# Nanobody variants against UPF0125 protein A3F41_02330

The target is UPF0125 protein A3F41_02330 from Pseudomonadota.

Target sequence: MISVTVAYATRDKQVEIPVSIAKNATVALAIRRSGILALFPEIELATATVGIYGRRVVLDDALTTGDRVEIYRPLSVDPKRARVLRAGRTRAKTSPKPGDDHPTRVV

Starting nanobody, numbered sequentially along the chain: QWQLVESGGGLVQAGGSLRLSCTASGFTLSLYSVGWYRQTAGNEREWVAFINTQGFTNYADSVKGRFTISRDNAKNTVYLQMNSLKPEDTAVYYCAAHRDDDPAASWGQGTPVTVSS

Modelled complex:
Amino acid sequence: MISVTVAYATRDKQVEIPVSIAKNATVALAIRRSGILALFPEIELATATVGIYGRRVVLDDALTTGDRVEIYRPLSVDPKRARVLRAGRTRAKTSPKPGDDHPTRVV
Amino acid sequence: QWQLVESGGGLVQAGGSLRLSCTASGFTLSLYSVGWYRQTAGNEREWVAFINTQGFTNYADSVKGRFTISRDNAKNTVYLQMNSLKPEDTAVYYCAAHRDDDPAASWGQGTPVTVSS
Repeated sequence: MISVTVAYATRDKQVEIPVSIAKNATVALAIRRSGILALFPEIELATATVGIYGRRVVLDDALTTGDRVEIYRPLSVDPKRARVLRAGRTRAKTSPKPGDDHPTRVV
Repeated sequence: QWQLVESGGGLVQAGGSLRLSCTASGFTLSLYSVGWYRQTAGNEREWVAFINTQGFTNYADSVKGRFTISRDNAKNTVYLQMNSLKPEDTAVYYCAAHRDDDPAASWGQGTPVTVSS
């Protein structure tokens, strides 16, 4: 097992999540195991820009213990949408099941 | 099917404590990150607490130091221990589970909590 940190920052707060993973794990696995995608649903992993120590990396890159995986905010975040997300978060994951604001497909 | 069931809500006086439970049936909750949320009439749901699959926790500022989220994988259950309750904690409390490679969240039906002054 190796220990890494997955980090994400918004204008208002920064979160760093320690993750213990297999020594041959990828950047993508560390991000998924952290749970940060559930905490910040605006992150779309397939298109996210990620780095380690300020250097861009790809999702399949390997990790070593002590690495800090950084997820960068998308450049095109709509300020109106971002404000709505902070103020009324239950609708932010767009199609929730009936009676729910979280977005889900029925199928 | 996949179900989450919240329980443990009720009426309590300010300063009191409650423990909420979020129990999964039909799936293994230890594979999921779990969040607790709450909702008052006329408002949108508010995130309260989060626990990932490895035990890392995070809390909304309004509950930090008073609420503790934990998991018991043998019981397929996540708890929210609520201490030093205030009237503004009055809400319906929901849990939601998120899987890292499937975006569909599972939500419970909610458990009402009323804190009287």

All structures and binding outcomes here are computed predictions, not measurements.

## F50L

The binder's F50, in CDR2, rests against target G35 and L39. Swapping it for leucine sharply worsens predicted affinity. The mutant has no reliable placement on the target, perhaps because a branched side chain cannot replace the ring's broad, flat face.

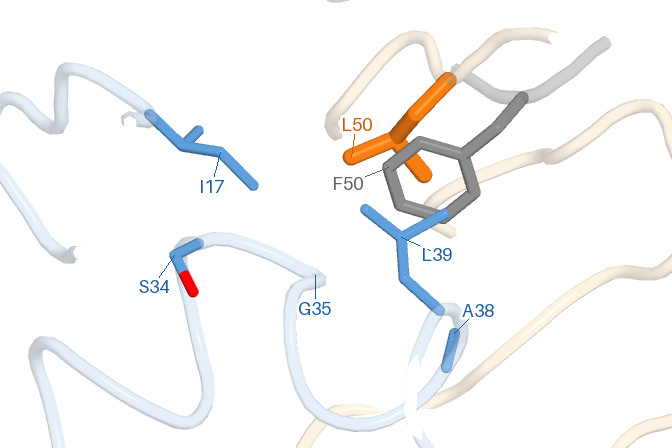
F50L, with the old side chain in gray, the new one in orange, and target residues including G35 and L39 in blue. These views use one predicted model apiece and draw its polar contacts as dashes; some don't hold up in repeat predictions, and the text doesn't count them.

## F56S

Serine replaces F56, a CDR2 ring lying on target I17 and P18. The interface is likely worse than that of the parent sequence, meaning the best design so far. The new contacts are uncertain, but lost hydrophobic packing is a plausible cause.

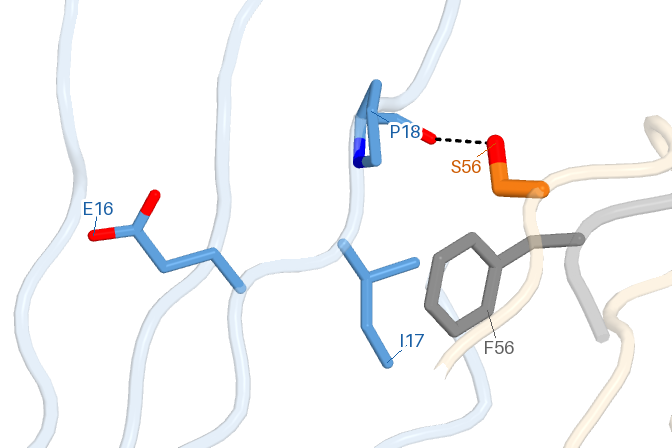
F56S beside target E16, I17 and P18.

## D100E

In CDR3, binder D100 touches target R32 and forms a salt bridge with R33. The D100E mutant looks like a better binder in the prediction and becomes the parent sequence. E100 keeps the bridge and now packs against R33, while the binder shifts. The extra methylene may let the acid reach its partner more comfortably.

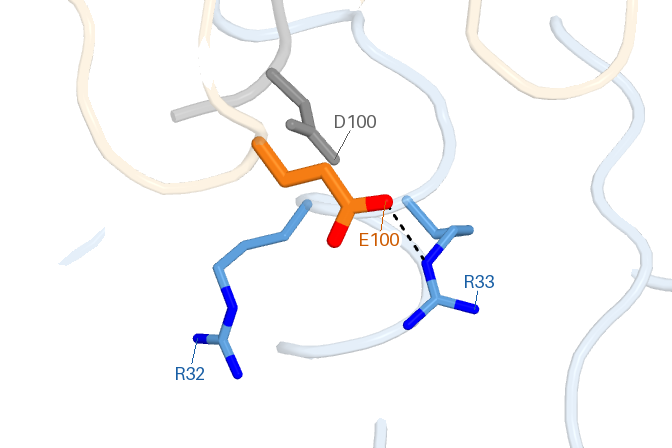
D100E with target R32 and R33.

## Q54K

Q54 in CDR2 contacts target V19 and S20 and hydrogen-bonds to the S20 backbone. With Q54K, the binder is predicted to bind far less tightly, so glutamine stays. No dependable binding mode emerges. Lysine lacks the neutral amide and adds positive charge near target R33, and either could hurt.

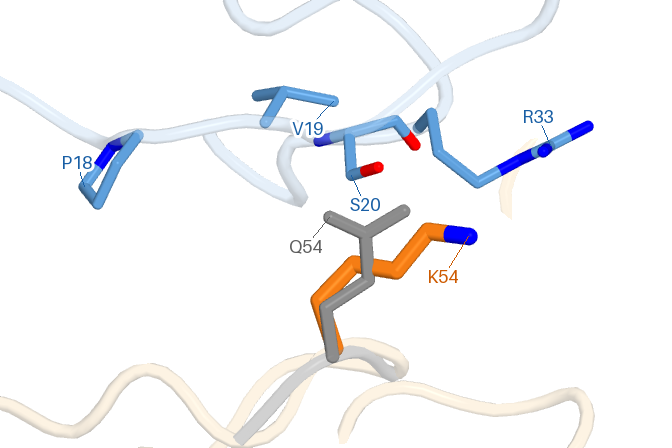
Q54K laid onto the parent's pose, with target V19, S20 and R33.

## F56S on the D100E background

The serine swap is now made where F56 covers target V15 as well as I17 and P18. This mutant is the weaker predicted binder and is set aside. The pose shifts, and S56 hydrogen-bonds to the backbone of target P18. That bond apparently does not repay the lost nonpolar contact.

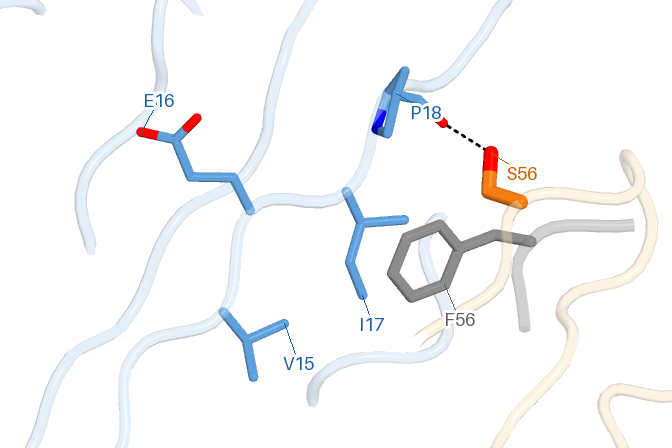
F56S with target V15, E16, I17 and P18.

## F56N

Asparagine takes the place of the same ring over target V15, I17 and P18. This one is a drop, with much worse modelled binding. Its placement is unreliable, and a short polar amide probably makes a poor cover for these hydrophobic residues.

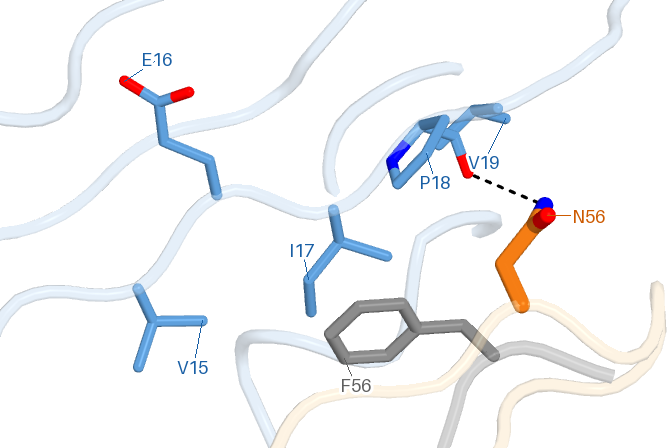
F56N alongside target V15 through V19.

## F56H

Histidine offers that same target patch a smaller aromatic ring. Predicted affinity falls steeply, and F56 is retained. No clear pose is found, which suggests that aromaticity is not enough when the ring is polar.

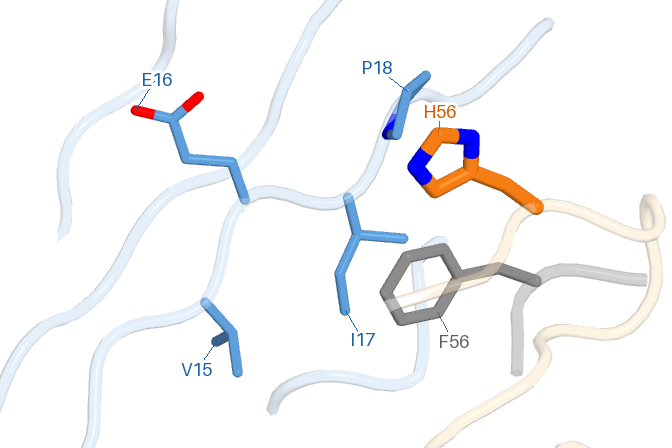
F56H near target V15, I17 and P18.

## S33G

The binder's S33, in CDR1, only grazes target G35. With glycine there, the computed interface is far worse than that of the parent sequence, and the pose is uncertain. So light a contact does not explain the loss, though glycine might loosen the binder's local backbone.

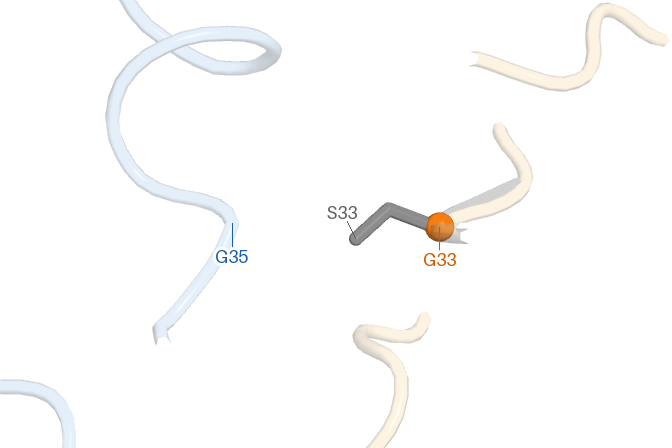
S33G superimposed on the parent's pose, with target G35.

## A105L

A105 in CDR3 has no consistent contact with the target. The A105L mutant looks like a worse binder in the model, so alanine stays. Leucine finds no steady partner either, although the pose shifts, and the contacts leave the result unexplained.

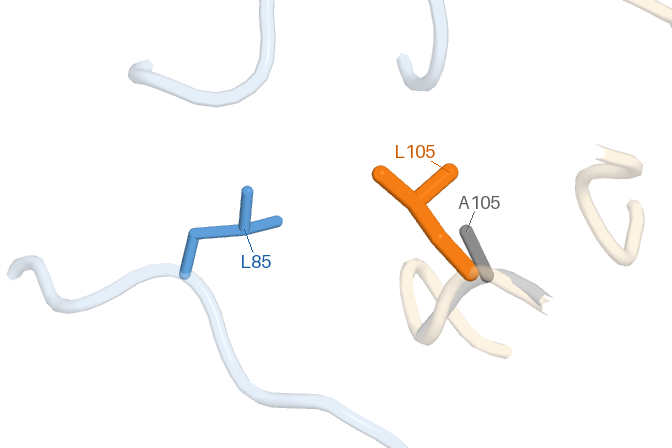
A105L with target L85, the old binder laid onto the new pose.

## A104R

The neighboring binder residue, A104, also lacks a steady target contact. With A104R, the binder is predicted to bind more tightly, and the swap joins D100E in the parent sequence. The binder adopts a different pose, yet R104 makes no lasting contact. Any benefit may be indirect, perhaps through the shape or charge of CDR3.

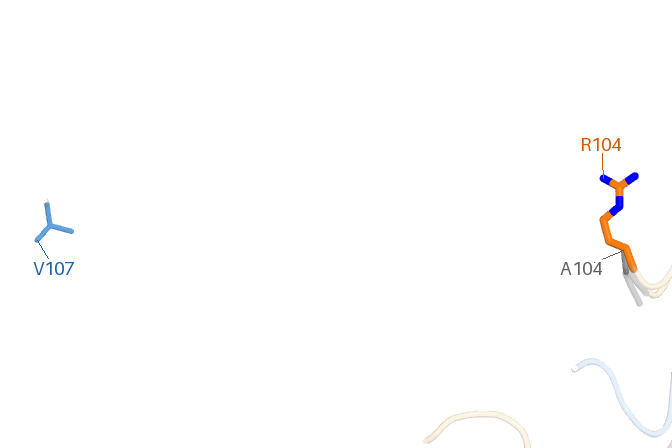
A104R with target V107.

## F50T

Threonine replaces the F50 ring that sits on target G35 and L39. Against the updated parent sequence, this is by far the weaker predicted binder. It cannot be placed with confidence, and threonine is probably too small and polar to cover that surface.

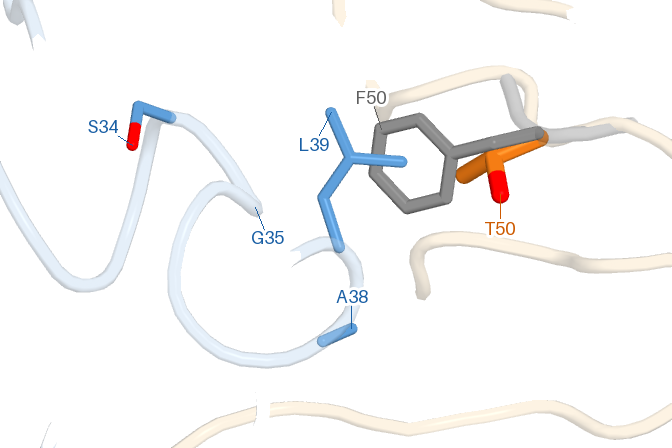
F50T laid onto the parent's pose, with target S34, G35, A38 and L39.

## N52S

N52 in CDR2 touches target S34 and hydrogen-bonds to its backbone. The serine mutant is a drop, as computed binding is much worse. There is no trustworthy pose to inspect, but a shorter hydroxyl side chain may not reproduce the amide's bonding geometry.

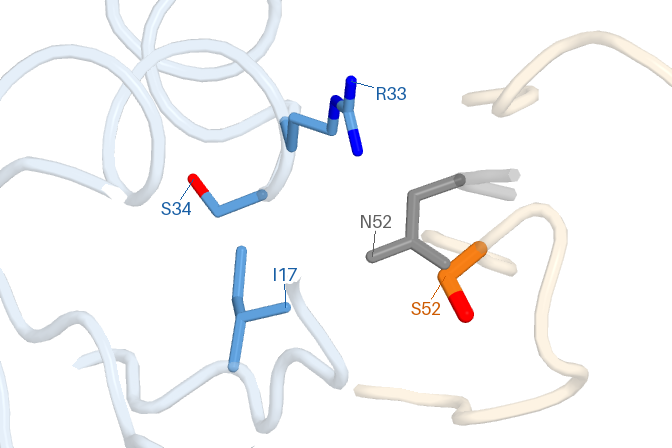
N52S near target I17, R33 and S34.

## P103G

Glycine replaces P103, a CDR3 residue with no regular target partner. Predicted affinity improves greatly, and the swap is carried forward with D100E and A104R.

G103 itself only brushes target L37 and A38. However, the pose shifts and contacts appear elsewhere: binder W2 packs against target P98, and binder D101 forms a salt bridge with target R32. Proline restricts the backbone, whereas glycine allows many conformations, so the swap probably lets CDR3 settle into a better fit.

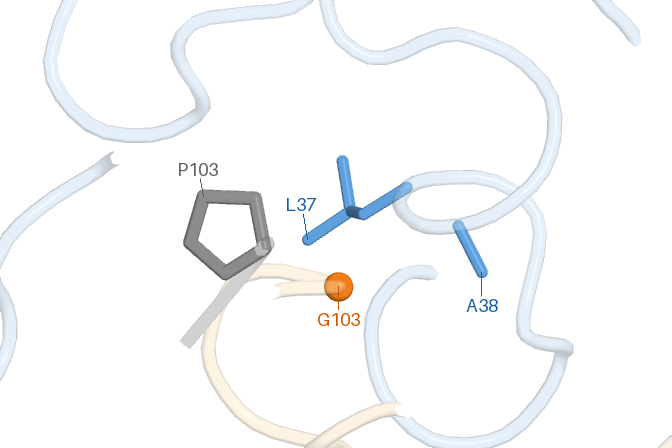
P103G with target L37 and A38, the old binder laid onto the new pose.

## Q54L

In the new parent sequence, Q54 still touches target S20 and bonds to its backbone. The interface with leucine is likely far worse, and no reliable pose results. Leucine's side chain cannot hydrogen-bond. Taken with Q54K, this suggests that the position needs glutamine's amide rather than bulk alone.

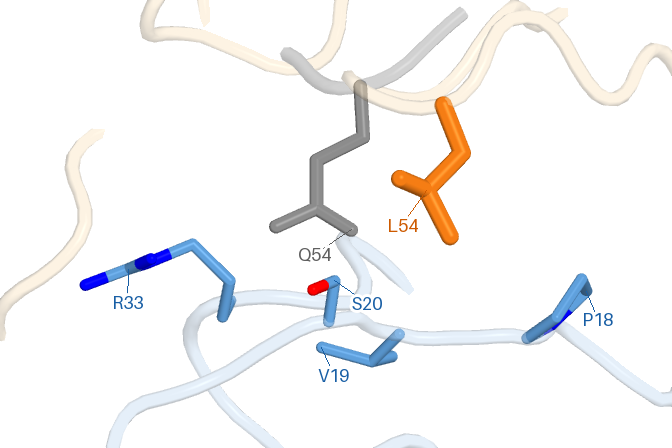
Q54L with target P18, V19, S20 and R33.

## N52D

Aspartate replaces the similarly shaped N52, which bonds to the backbone of target S34. The mutant looks like a much worse binder in the prediction, so asparagine stays. Its contacts are uncertain, but aspartate adds a charge and cannot donate a hydrogen bond. Together with N52S, this points to a need for a donor with the proper reach.

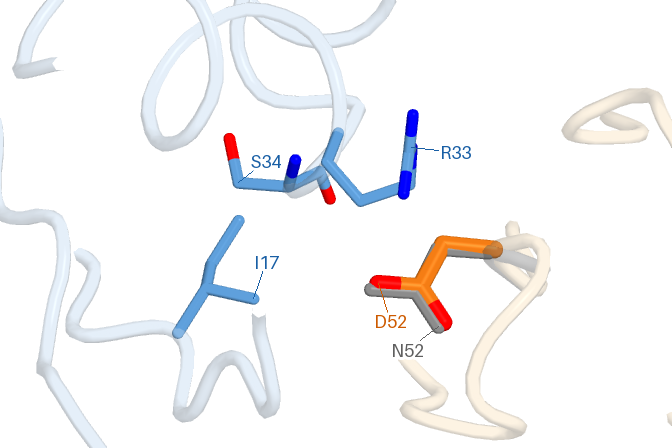
N52D overlaid on the parent's pose, with target I17, R33 and S34.

## F50L on the D100E, P103G and A104R background

F50 still lies against target G35 and L39 in this parent sequence. With leucine there, the binder is expected to bind far less tightly, and the swap is discarded. L50 reaches both residues, but the pose shifts and binder F56 loses its contact with target V15. The larger ring may therefore help position the rest of CDR2.

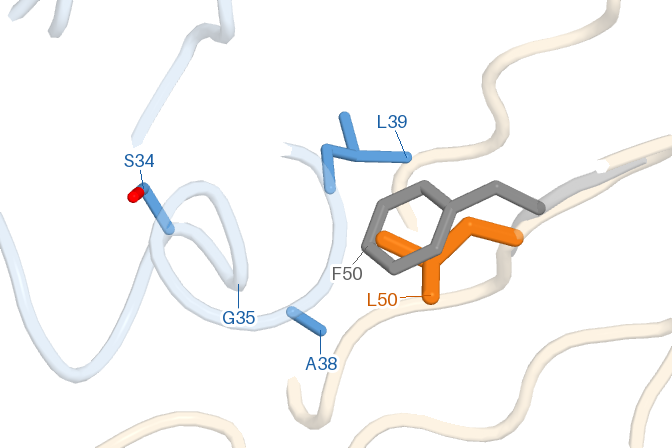
F50L beside target S34, G35, A38 and L39.

## The best design and what the target favors

The best design carries D100E, P103G and A104R: QWQLVESGGGLVQAGGSLRLSCTASGFTLSLYSVGWYRQTAGNEREWVAFINTQGFTNYADSVKGRFTISRDNAKNTVYLQMNSLKPEDTAVYYCAAHREDDGRASWGQGTPVTVSS

It has a confidently modelled interface and is predicted to bind far better than the starting nanobody.

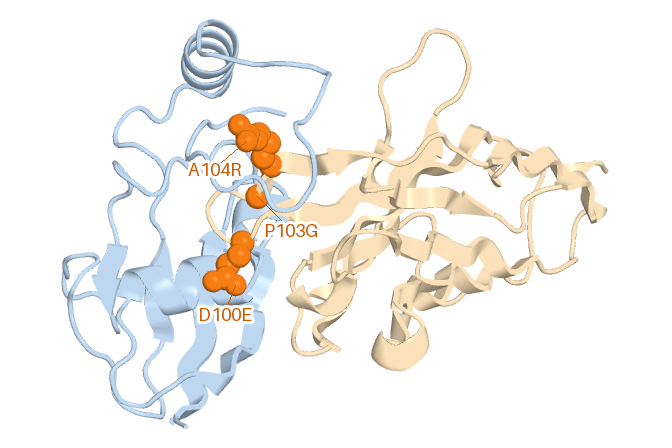
The whole final complex, with the target in pale blue, the binder in pale orange, and side chains that differ from the start as orange spheres.

In CDR2, the predictions favor two hydrophobic rings and two neutral amides. F50 covers target G35 and L39, with framework W47 also on L39, and F56 covers target V15, I17 and P18. N52 and Q54 hydrogen-bond to the target backbone at S34 and S20, respectively.

In CDR3, they favor acids facing the target's helical arginines, with binder E100 paired to R33 and binder D101 to R32. Glycine at 103 and arginine at 104 are also preferred, apparently for indirect reasons.

Other modelled contacts are not separately tested in this pose. Binder W2, F27 and Y32 gather around target P98, and binder H98 touches target A38. Binder R99 forms a salt bridge with target D100, and binder A105 makes a backbone hydrogen bond with target S95.

The predictions argue against smaller or more polar side chains at binder positions 50 and 56, replacing the amides at 52 and 54, glycine at 33, and leucine at 105.